# Shaping a minibinder around a tyrosine in a DUF4304 protein

A tyrosine sits on a strand of the DUF4304 domain-containing protein from Croceimicrobium, just past a loop of proline, leucine and glycine. Its ring offers a greasy face and its hydroxyl a hydrogen-bonding partner. A 94-residue helical minibinder was modelled against this site, and a script made substitutions, each time on the current lead. All structures and effects on binding described here were computed, and none was measured.

Target sequence, possibly a single domain of the protein: MLRHALYSQSFRVLEPFFKKAGFSYAPLGYHFRKNEDWGWQIISLSLVQHEKQSYIDCRFGLRLNIVEQLVEPYARSLGENLANENSYECSLLNFKKEDQGHFLLSQAGDLDRLAAHIKDFFRREGFGLLSRWQKLPELHQWIGKNEMHPNPNKSLNYLHYFRALAIASLIQAPDWEHKQRLYGRLLLDSKCPLLIQDKYQEFSRQLATTALN

Starting binder: DDRRRRRRRIDRFLDRQRRRFERLYGRDDRRRERRFERLLRRLRRAYLDFIRRHPDGTPVEIRDFVFDRLDDAGDDFSPDFQRDFQRRFRNFLA

Predicted starting complex, target first:
Amino acid sequence: MLRHALYSQSFRVLEPFFKKAGFSYAPLGYHFRKNEDWGWQIISLSLVQHEKQSYIDCRFGLRLNIVEQLVEPYARSLGENLANENSYECSLLNFKKEDQGHFLLSQAGDLDRLAAHIKDFFRREGFGLLSRWQKLPELHQWIGKNEMHPNPNKSLNYLHYFRALAIASLIQAPDWEHKQRLYGRLLLDSKCPLLIQDKYQEFSRQLATTALN
Amino acid sequence: DDRRRRRRRIDRFLDRQRRRFERLYGRDDRRRERRFERLLRRLRRAYLDFIRRHPDGTPVEIRDFVFDRLDDAGDDFSPDFQRDFQRRFRNFLA
């Protein structure tokens, strides 16, 4: 179908740009990834439907192996596999809400406009954000400023709160206890299943014990 | 043998997705359950149809064939769900 062809072509158009920045294209994964000793930096493009229109959702973020290692036993008991998971990521649209039309994908001309917008964002601020977030205190501060608001009916990204709390624990954040209570409340308010809420509390107790040690 | 093995593998993947969906959303909305089952059936049909026609097909070719046949089902689910589901299937193909 035309939209899938354009979507696939977007990676070919963007590859030279991200390769120059040290990223490698992963065609099966639909992403550009830069491996590091501590994890990876990643930029991904997804073709999604919204209100009967197709658009590209460009997301970027990183994996912090130390964070995922802390979360993994609790995630595994909830049926999650963290082998290919990112620890934090954002949609590019979270920074530029002025025209979602740049990301609509209905005709061939849309591709050049999409690619130009993505390249401009990463030149101006995207790579800087990825560099900043690699430092746990900076990422903790960023998460606090931009706290997630999960879907009130369901939370697909409930592991965000496990990861955010793990980061706060790793840096011995003075606001850790406040964050622990806040994230527990957000899970409750998003009506997350009790099993997930119970696992979050188990995780937070383990982190508190490890911090005393 | 290979076809039977791939059929078992996709069925295990789909069962994992069913269990995950039940954990996240429960079983209290019959319409949502039916939409999810429809999505899984379309994915399974597209996957098995492709590997029957193209037994030597690459993971990228499988992904493209299958995702092309799921596009219009995406409106039934949030963009976040679509991305997560697509990612999990890509990991299955790897």
């Amino acid at each position: 179908m035309l939209r899938h062809a354009l979507y696939s072509q977007s990676f070919r158009v963007l590859e030279p740009f991200f390769k120059k920045a040290g990223f490698s294209y992963a065609p099966l994964g639909y992403h550009f990834r830069k491996n590091e000793d501590w994890g990876w930096q990643i930029i991904s493009l997804s073709l999604v439907q919204h209100e009967k229109q197709s658009y590209i959702d460009c997301r970027f973020g990183l994996r912090l192996n130390i964070v995922e290692q802390l979360v993994e036993p609790y995630a595994r008991s909830l049926g999650e596999n963290l082998a290919n998971e990112n620890s934090y990521e954002c949609s590019l649209l979270n920074f530029k809400k002025e025209d979602q039309g740049h990301f609509l994908l209905s005709q061939a001309g849309d591709l050049d406009r999409l690619a130009a917008h993505i390249k401009d964002f990463f030149r101006r601020e995207g790579f800087g954000l990825l560099s900043r977030w690699q430092k746990l205190p900076e990422l903790h501060q960023w998460i606090g400023k931009n706290e997630m608001h999960p879907n009130p009916n369901k939370s697909l990204n409930y592991l965000h709160y496990f990861r955010a709390l793990a980061i706060a624990s790793l840096i011995q954040a003075p606001d850790w206890e406040h964050k622990q209570r806040l994230y527990g409340r957000l899970l409750l308010d998003s009506k997350c299943p009790l099993l997930i809420q119970d696992k979050y509390q188990e995780f937070s107790r383990q982190l508190a014990t490890t911090a005393l040690n | 043998d290979d076809r039977r093995r791939r059929r078992r593998r996709i069925d295990r993947f789909l069962d994992r997705q069913r269990r995950r969906f039940e954990r996240l959303y429960g079983r209290d909305d019959r319409r949502r359950e039916r939409r999810f089952e429809r999505l899984l059936r379309r994915l399974r049909r597209a996957y098995l149809d492709f590997i029957r026609r193209h037994p030597d097909g690459t993971p990228v070719e499988i992904r493209d064939f299958v995702f092309d046949r799921l596009d219009d089902a995406g409106d039934d689910f949030s963009p976040d769900f679509q991305r997560d589901f697509q990612r999990r299937f890509r990991n299955f193909l790897a």

At the start, the binder's helix 3 lay against that tyrosine, Y30, and the target's P27 and L28. Helix 4 crossed the target strands bearing S46 to Q49, D57 and R59, while helix 1 reached the target's L78, E80 and Y158.

## 1. R63Q

R63Q left predicted binding about the same. In helix 3, the arginine had hydrogen-bonded to the backbone of target P27 and L28, and had both leaned on Y30 and bonded to it. Glutamine kept the P27 and Y30 interactions and rested against L28. A neutral amide can donate hydrogen bonds too, which suggests that the charge was dispensable. The starting design remained the current lead.

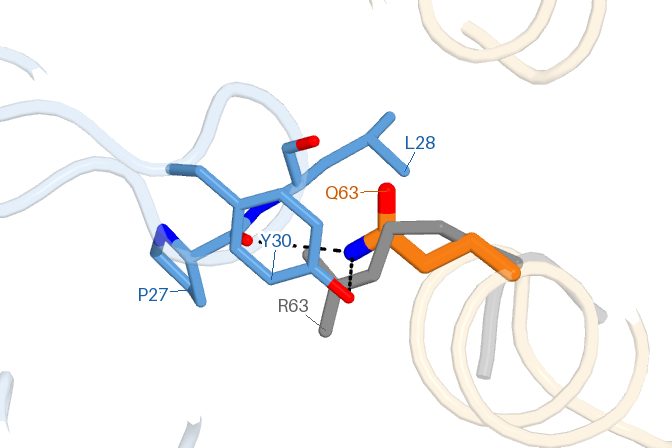
R63Q beside target P27, L28 and Y30, with the old side chain in gray, the new one in orange and target residues in blue. The close-ups each come from a single predicted structure, whose polar contacts are dashed; the text follows the consensus of the predictions, so the two can differ.

## 2. R23Y, R32Y, D80Q and R88L

Together, R23Y, R32Y, D80Q and R88L were predicted to weaken binding. In helix 1, R23 had hydrogen-bonded to the backbone of target L78, whereas tyrosine only grazed target P193, L195 and I196. In helix 4, leucine could not keep R88's salt bridge to target E80. Position 80 stayed at the fringe, and position 32 in helix 2 had no lasting contact either way. Lost polar interactions may explain the result, but no single substitution can be blamed. The variant was dropped.

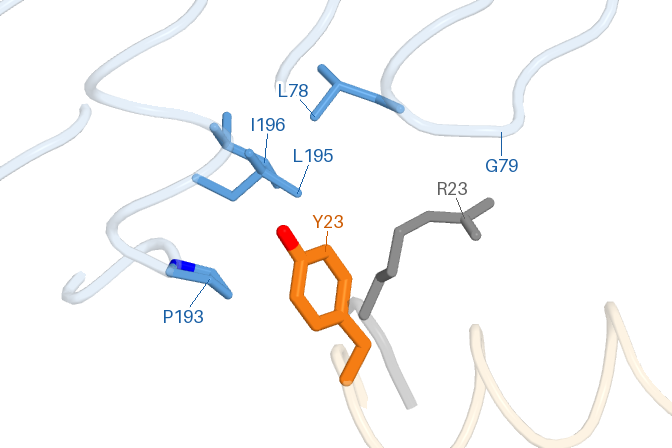
R23Y with target L78, G79, P193, L195 and I196.

## 3. D75K

With D75K, the modelled interaction was essentially unchanged. The helix 3 aspartate had skimmed the target from Q49 to K52, and lysine settled against Q49. Tolerance of a charge reversal suggests that electrostatics mattered little at this position. D75 stayed.

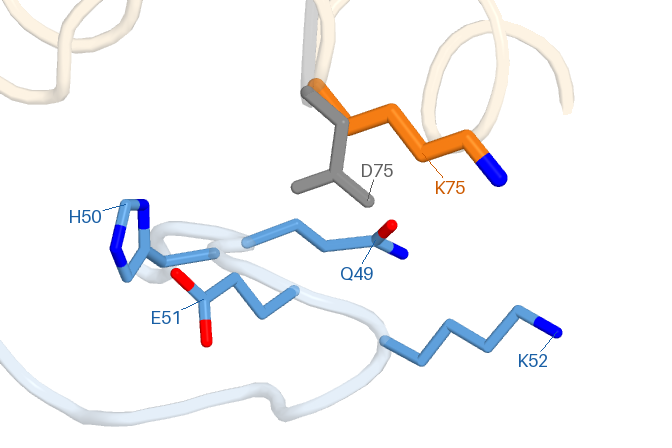
D75K near target Q49, H50, E51 and K52.

## 4. L24V, F81Y, N91Q and L93F

The combination of L24V, F81Y, N91Q and L93F was expected to hurt binding. L24 in helix 1 had rested against target Y158, while the shorter valine met L156 instead. In helix 4, Y81 made firmer contact with target L156 than phenylalanine had, Q91 remained marginal near target N84 and E85, and F93 touched target L28 as leucine had. Giving up Y158 is a plausible cost, though the contacts do not single out a cause. None of these substitutions was kept.

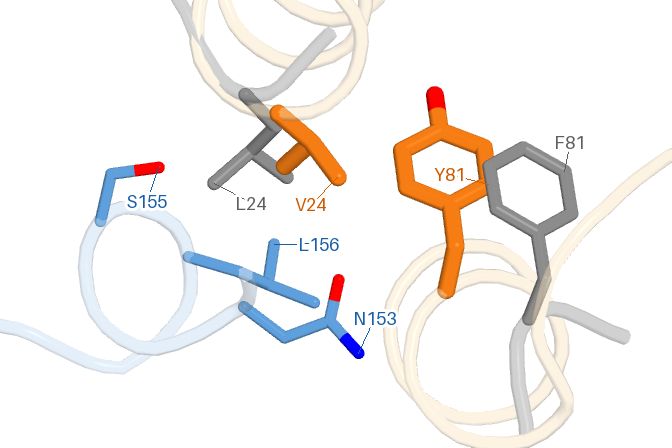
L24V and F81Y with target N153, S155 and L156, the old binder superimposed on the new pose.

## 5. R87K

R87K was predicted to strengthen binding. Both side chains formed a salt bridge from helix 4 to target E85, so the local contacts do not explain the gain. Farther away, binder D71 picked up a hydrogen bond to target Q49, and binder D75 one to the backbone of target E51. Lysine's smaller charged tip may have let the binder seat a little differently. This variant became the current lead.

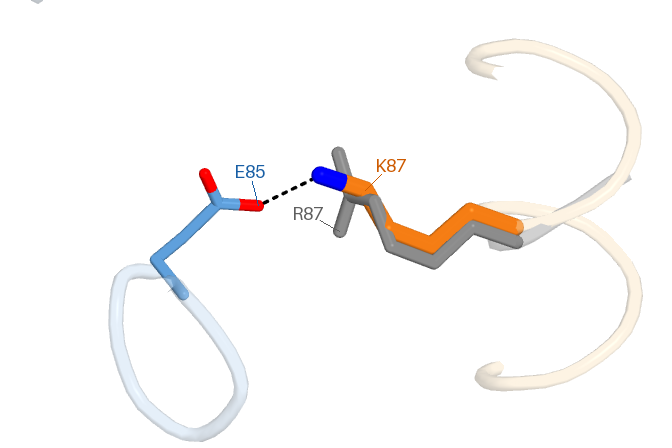
R87K beside target E85.

## 6. R88Q

R88Q made no appreciable difference to predicted binding. The helix 4 arginine's salt bridge to target E80 disappeared, and glutamine found no stable partner. Meanwhile, binder L24 gained a backbone hydrogen bond to target S155, and binder Y25 met target L156. Either these compensated or the bridge was worth little, as is common for ion pairs exposed to water. The current lead kept R88.

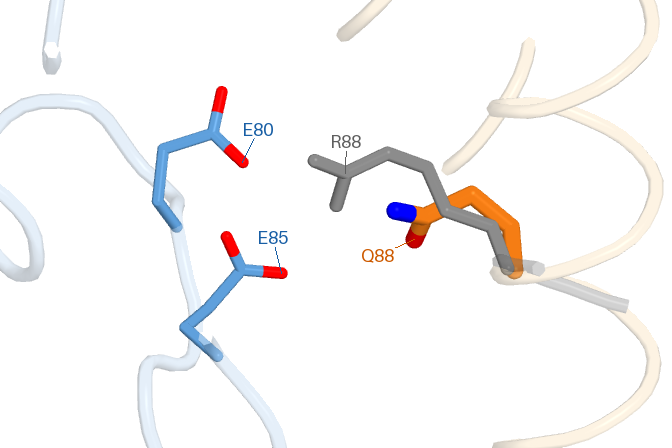
R88Q with target E80 and E85.

## 7. R90I

The modelled interaction got stronger with R90I. From helix 4, arginine had hydrogen-bonded to the backbone of target G29 and lain against G29 and Y30. Isoleucine gave up that bond and nestled against L28 and Y30. A branched hydrocarbon suits a surface of leucine and aromatic ring, and covering it probably repaid more than the hydrogen bond had. The new lead carried both K87 and I90.

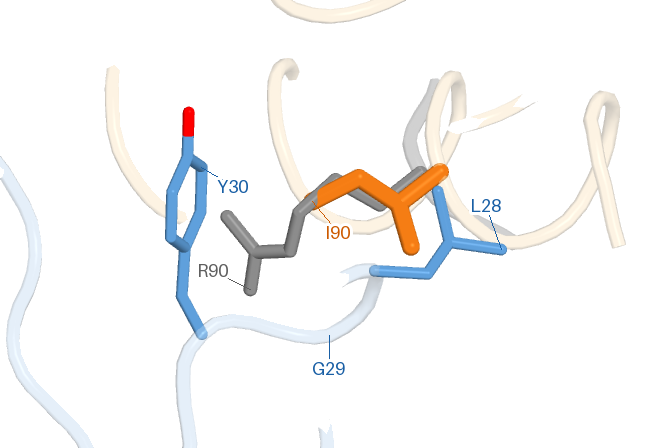
R90I against target L28, G29 and Y30.

## 8. R63W

R63W was predicted to destabilize the complex. Arginine had hydrogen-bonded to target Y30 and the backbone of P27 and L28, while also lying against L28. Tryptophan made none of those bonds and touched target Y7 and Y30 instead. Binder F67 and I90 both lost contact with Y30. The rigid ring seems to have been poorly shaped for reaching the loop backbone, and it may have crowded its neighbours. It was not retained.

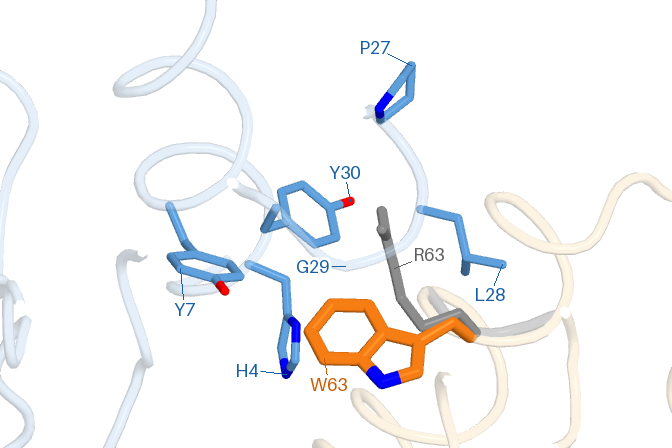
R63W among target H4, Y7, P27, L28, G29 and Y30.

## 9. R63Q

R63Q, now alongside K87 and I90, was again neutral for predicted binding. Glutamine hydrogen-bonded to the backbone of target P27 and G29, where arginine had used P27 and L28. It preserved the bond to Y30 and the contacts with L28 and Y30, although binder I90 slipped off the tyrosine. The amide appeared to do much the same job as arginine, and the current lead was unchanged.

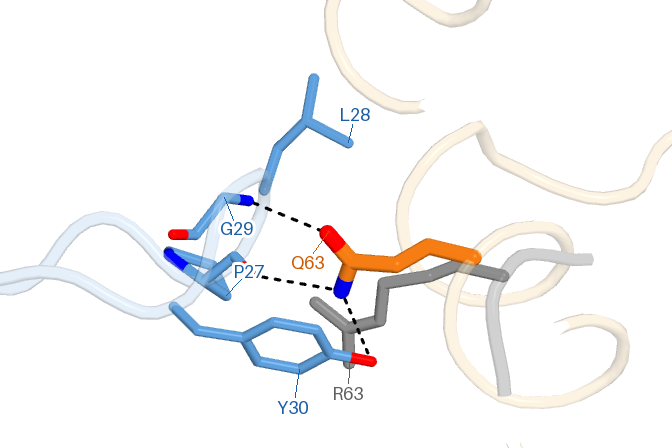
R63Q with target P27, L28, G29 and Y30.

## 10. D68N

D68N was expected neither to help nor to hurt. In the current lead, this helix 3 aspartate only brushed target M1 and H4, and the similarly sized asparagine did likewise. Removing a charge so loosely engaged apparently cost little. Binder D75 also lost its hydrogen bond to target E51 with no evident penalty. D68 stayed.

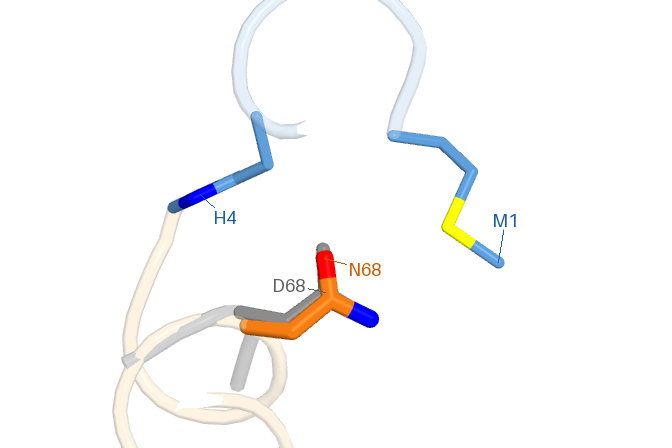
D68N near target M1 and H4.

## 11. R63Q, D68E, D71E and R88Q

As a group, R63Q, D68E, D71E and R88Q were predicted to stabilize the complex. Q63 again bonded to target Y30 and the backbone of P27 and G29. E68, a carbon longer than aspartate, hydrogen-bonded to the backbone of target M1 and lay against H4. Also in helix 3, E71 kept aspartate's hydrogen bond to target Q49 but lost its salt bridge to R3. Q88 gave up arginine's salt bridge, which by then was to target E85, and only skirted E80.

R63Q and R88Q had each been neutral alone, which hints at the glutamates or at a joint effect, but no variant isolated the cause. All four substitutions entered the current lead.

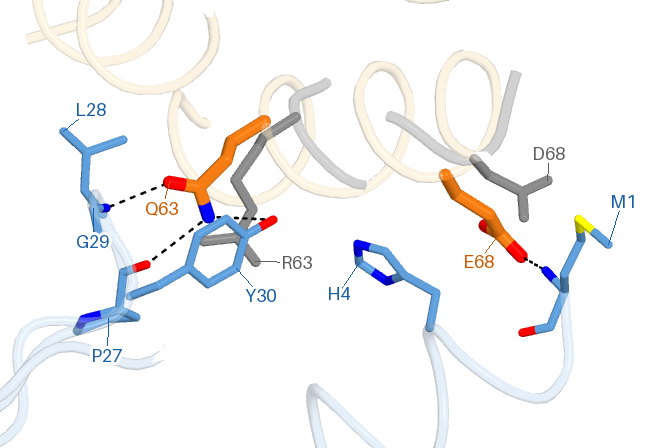
R63Q and D68E with target M1, H4, P27, L28, G29 and Y30.

## 12. A94L

Predicted binding held steady with A94L. The binder's terminal alanine had hardly reached target L28, and leucine made full contact. However, binder I90 lost touch with target Y30, and binder L24 with target S155. These losses may have offset the gain, or a mobile chain end may have had little to contribute. A94 was retained.

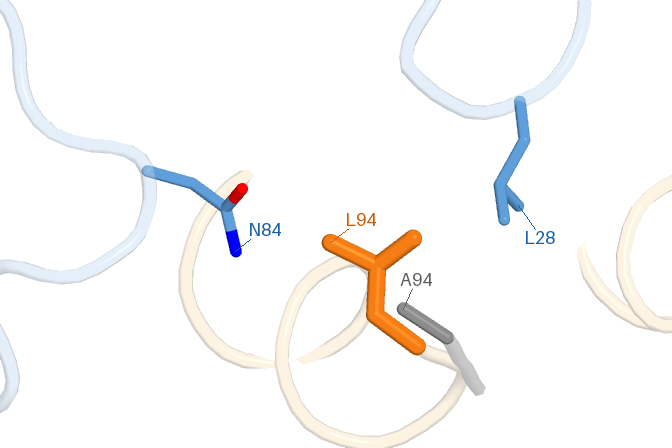
A94L with target L28 and N84.

## 13. Q63D

The modelled interaction got weaker with Q63D. Aspartate still touched target Y30 and hydrogen-bonded to it, but lost glutamine's contact with L28 and its bonds to the P27 and G29 backbone. Binder F67 also left target Y30, and binder L93 left target L28. A short, negative carboxylate cannot donate hydrogen bonds to backbone carbonyls. Tryptophan had missed this loop too, suggesting that engaging Y30 alone was not enough. Q63 stayed.

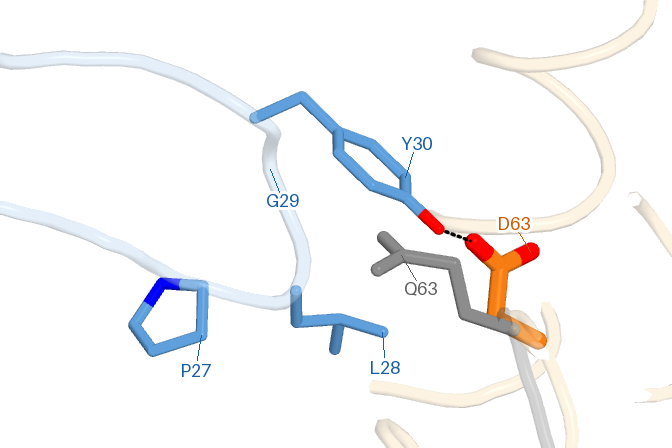
Q63D beside target P27, L28, G29 and Y30.

## 14. E68K

E68K had no clear effect on predicted binding. Lysine lost glutamate's hydrogen bond to the target M1 backbone but lay against M1 and H4. Either charge was tolerated, which cautions against crediting that bond for the gain in variant 11. The current lead kept E68.

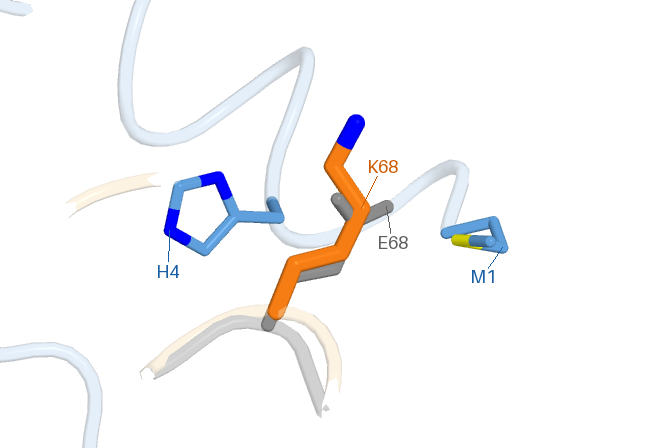
E68K against target M1 and H4.

## 15. R83E

R83E left the predicted stability of the complex about where it was. In helix 4, arginine had formed a salt bridge with target D57 while sitting close to the like-charged R59. Glutamate hydrogen-bonded to target S46 and touched V48, but now sat near the like-charged D57. With opposite charges side by side on the target, each option probably mixed attraction with repulsion. R83 remained.

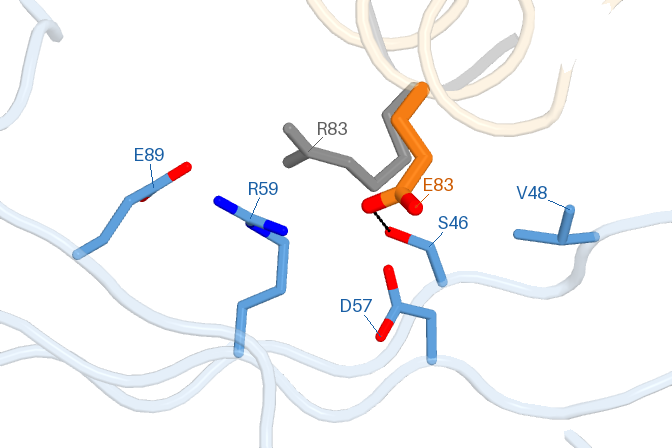
R83E with target S46, V48, D57, R59 and E89.

## The final design

Variant 11 was the best overall, carrying R63Q, D68E, D71E, R87K, R88Q and R90I. It was predicted to bind far more strongly than the starting design, and its interface was modelled with confidence.

Final binder: DDRRRRRRRIDRFLDRQRRRFERLYGRDDRRRERRFERLLRRLRRAYLDFIRRHPDGTPVEIQDFVFERLEDAGDDFSPDFQRDFQKQFINFLA

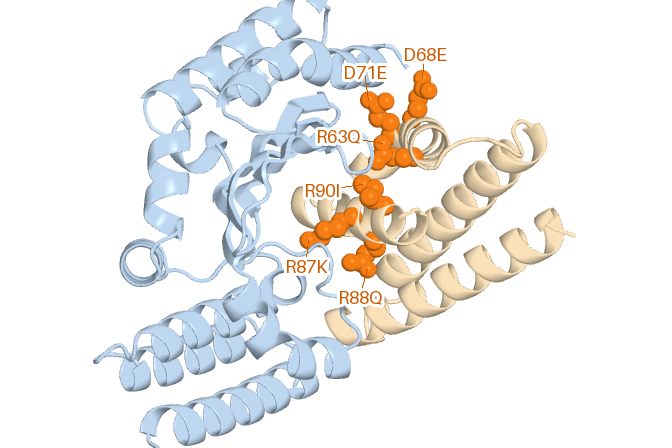
The final complex, with the target in pale blue, the binder in pale orange and side chains that differ from the start as orange spheres.

## What this target wants

The predictions favor a binder that covers the target's P27 to Y30 patch with both nonpolar contact and hydrogen bonds. Binder position 90 did better with isoleucine than arginine, and P59, V60, F67 and L93 supplied further nonpolar contact around it. Position 63 called for a flexible donor, glutamine or arginine, that reached both the loop backbone and Y30. Bulky tryptophan and short, acidic aspartate are choices to avoid there.

Elsewhere, the models favor lysine at binder position 87, facing target E85. Glutamates at binder positions 68 and 71, toward the target's N-terminus and Q49, were supported only as part of a group. Binder R23 and L24, facing target L78 and Y158, are prudent to keep, though they were only ever replaced alongside other residues. Changing the charge at binder position 68, 75, 83 or 88 alone, or enlarging position 94, offered little predicted benefit.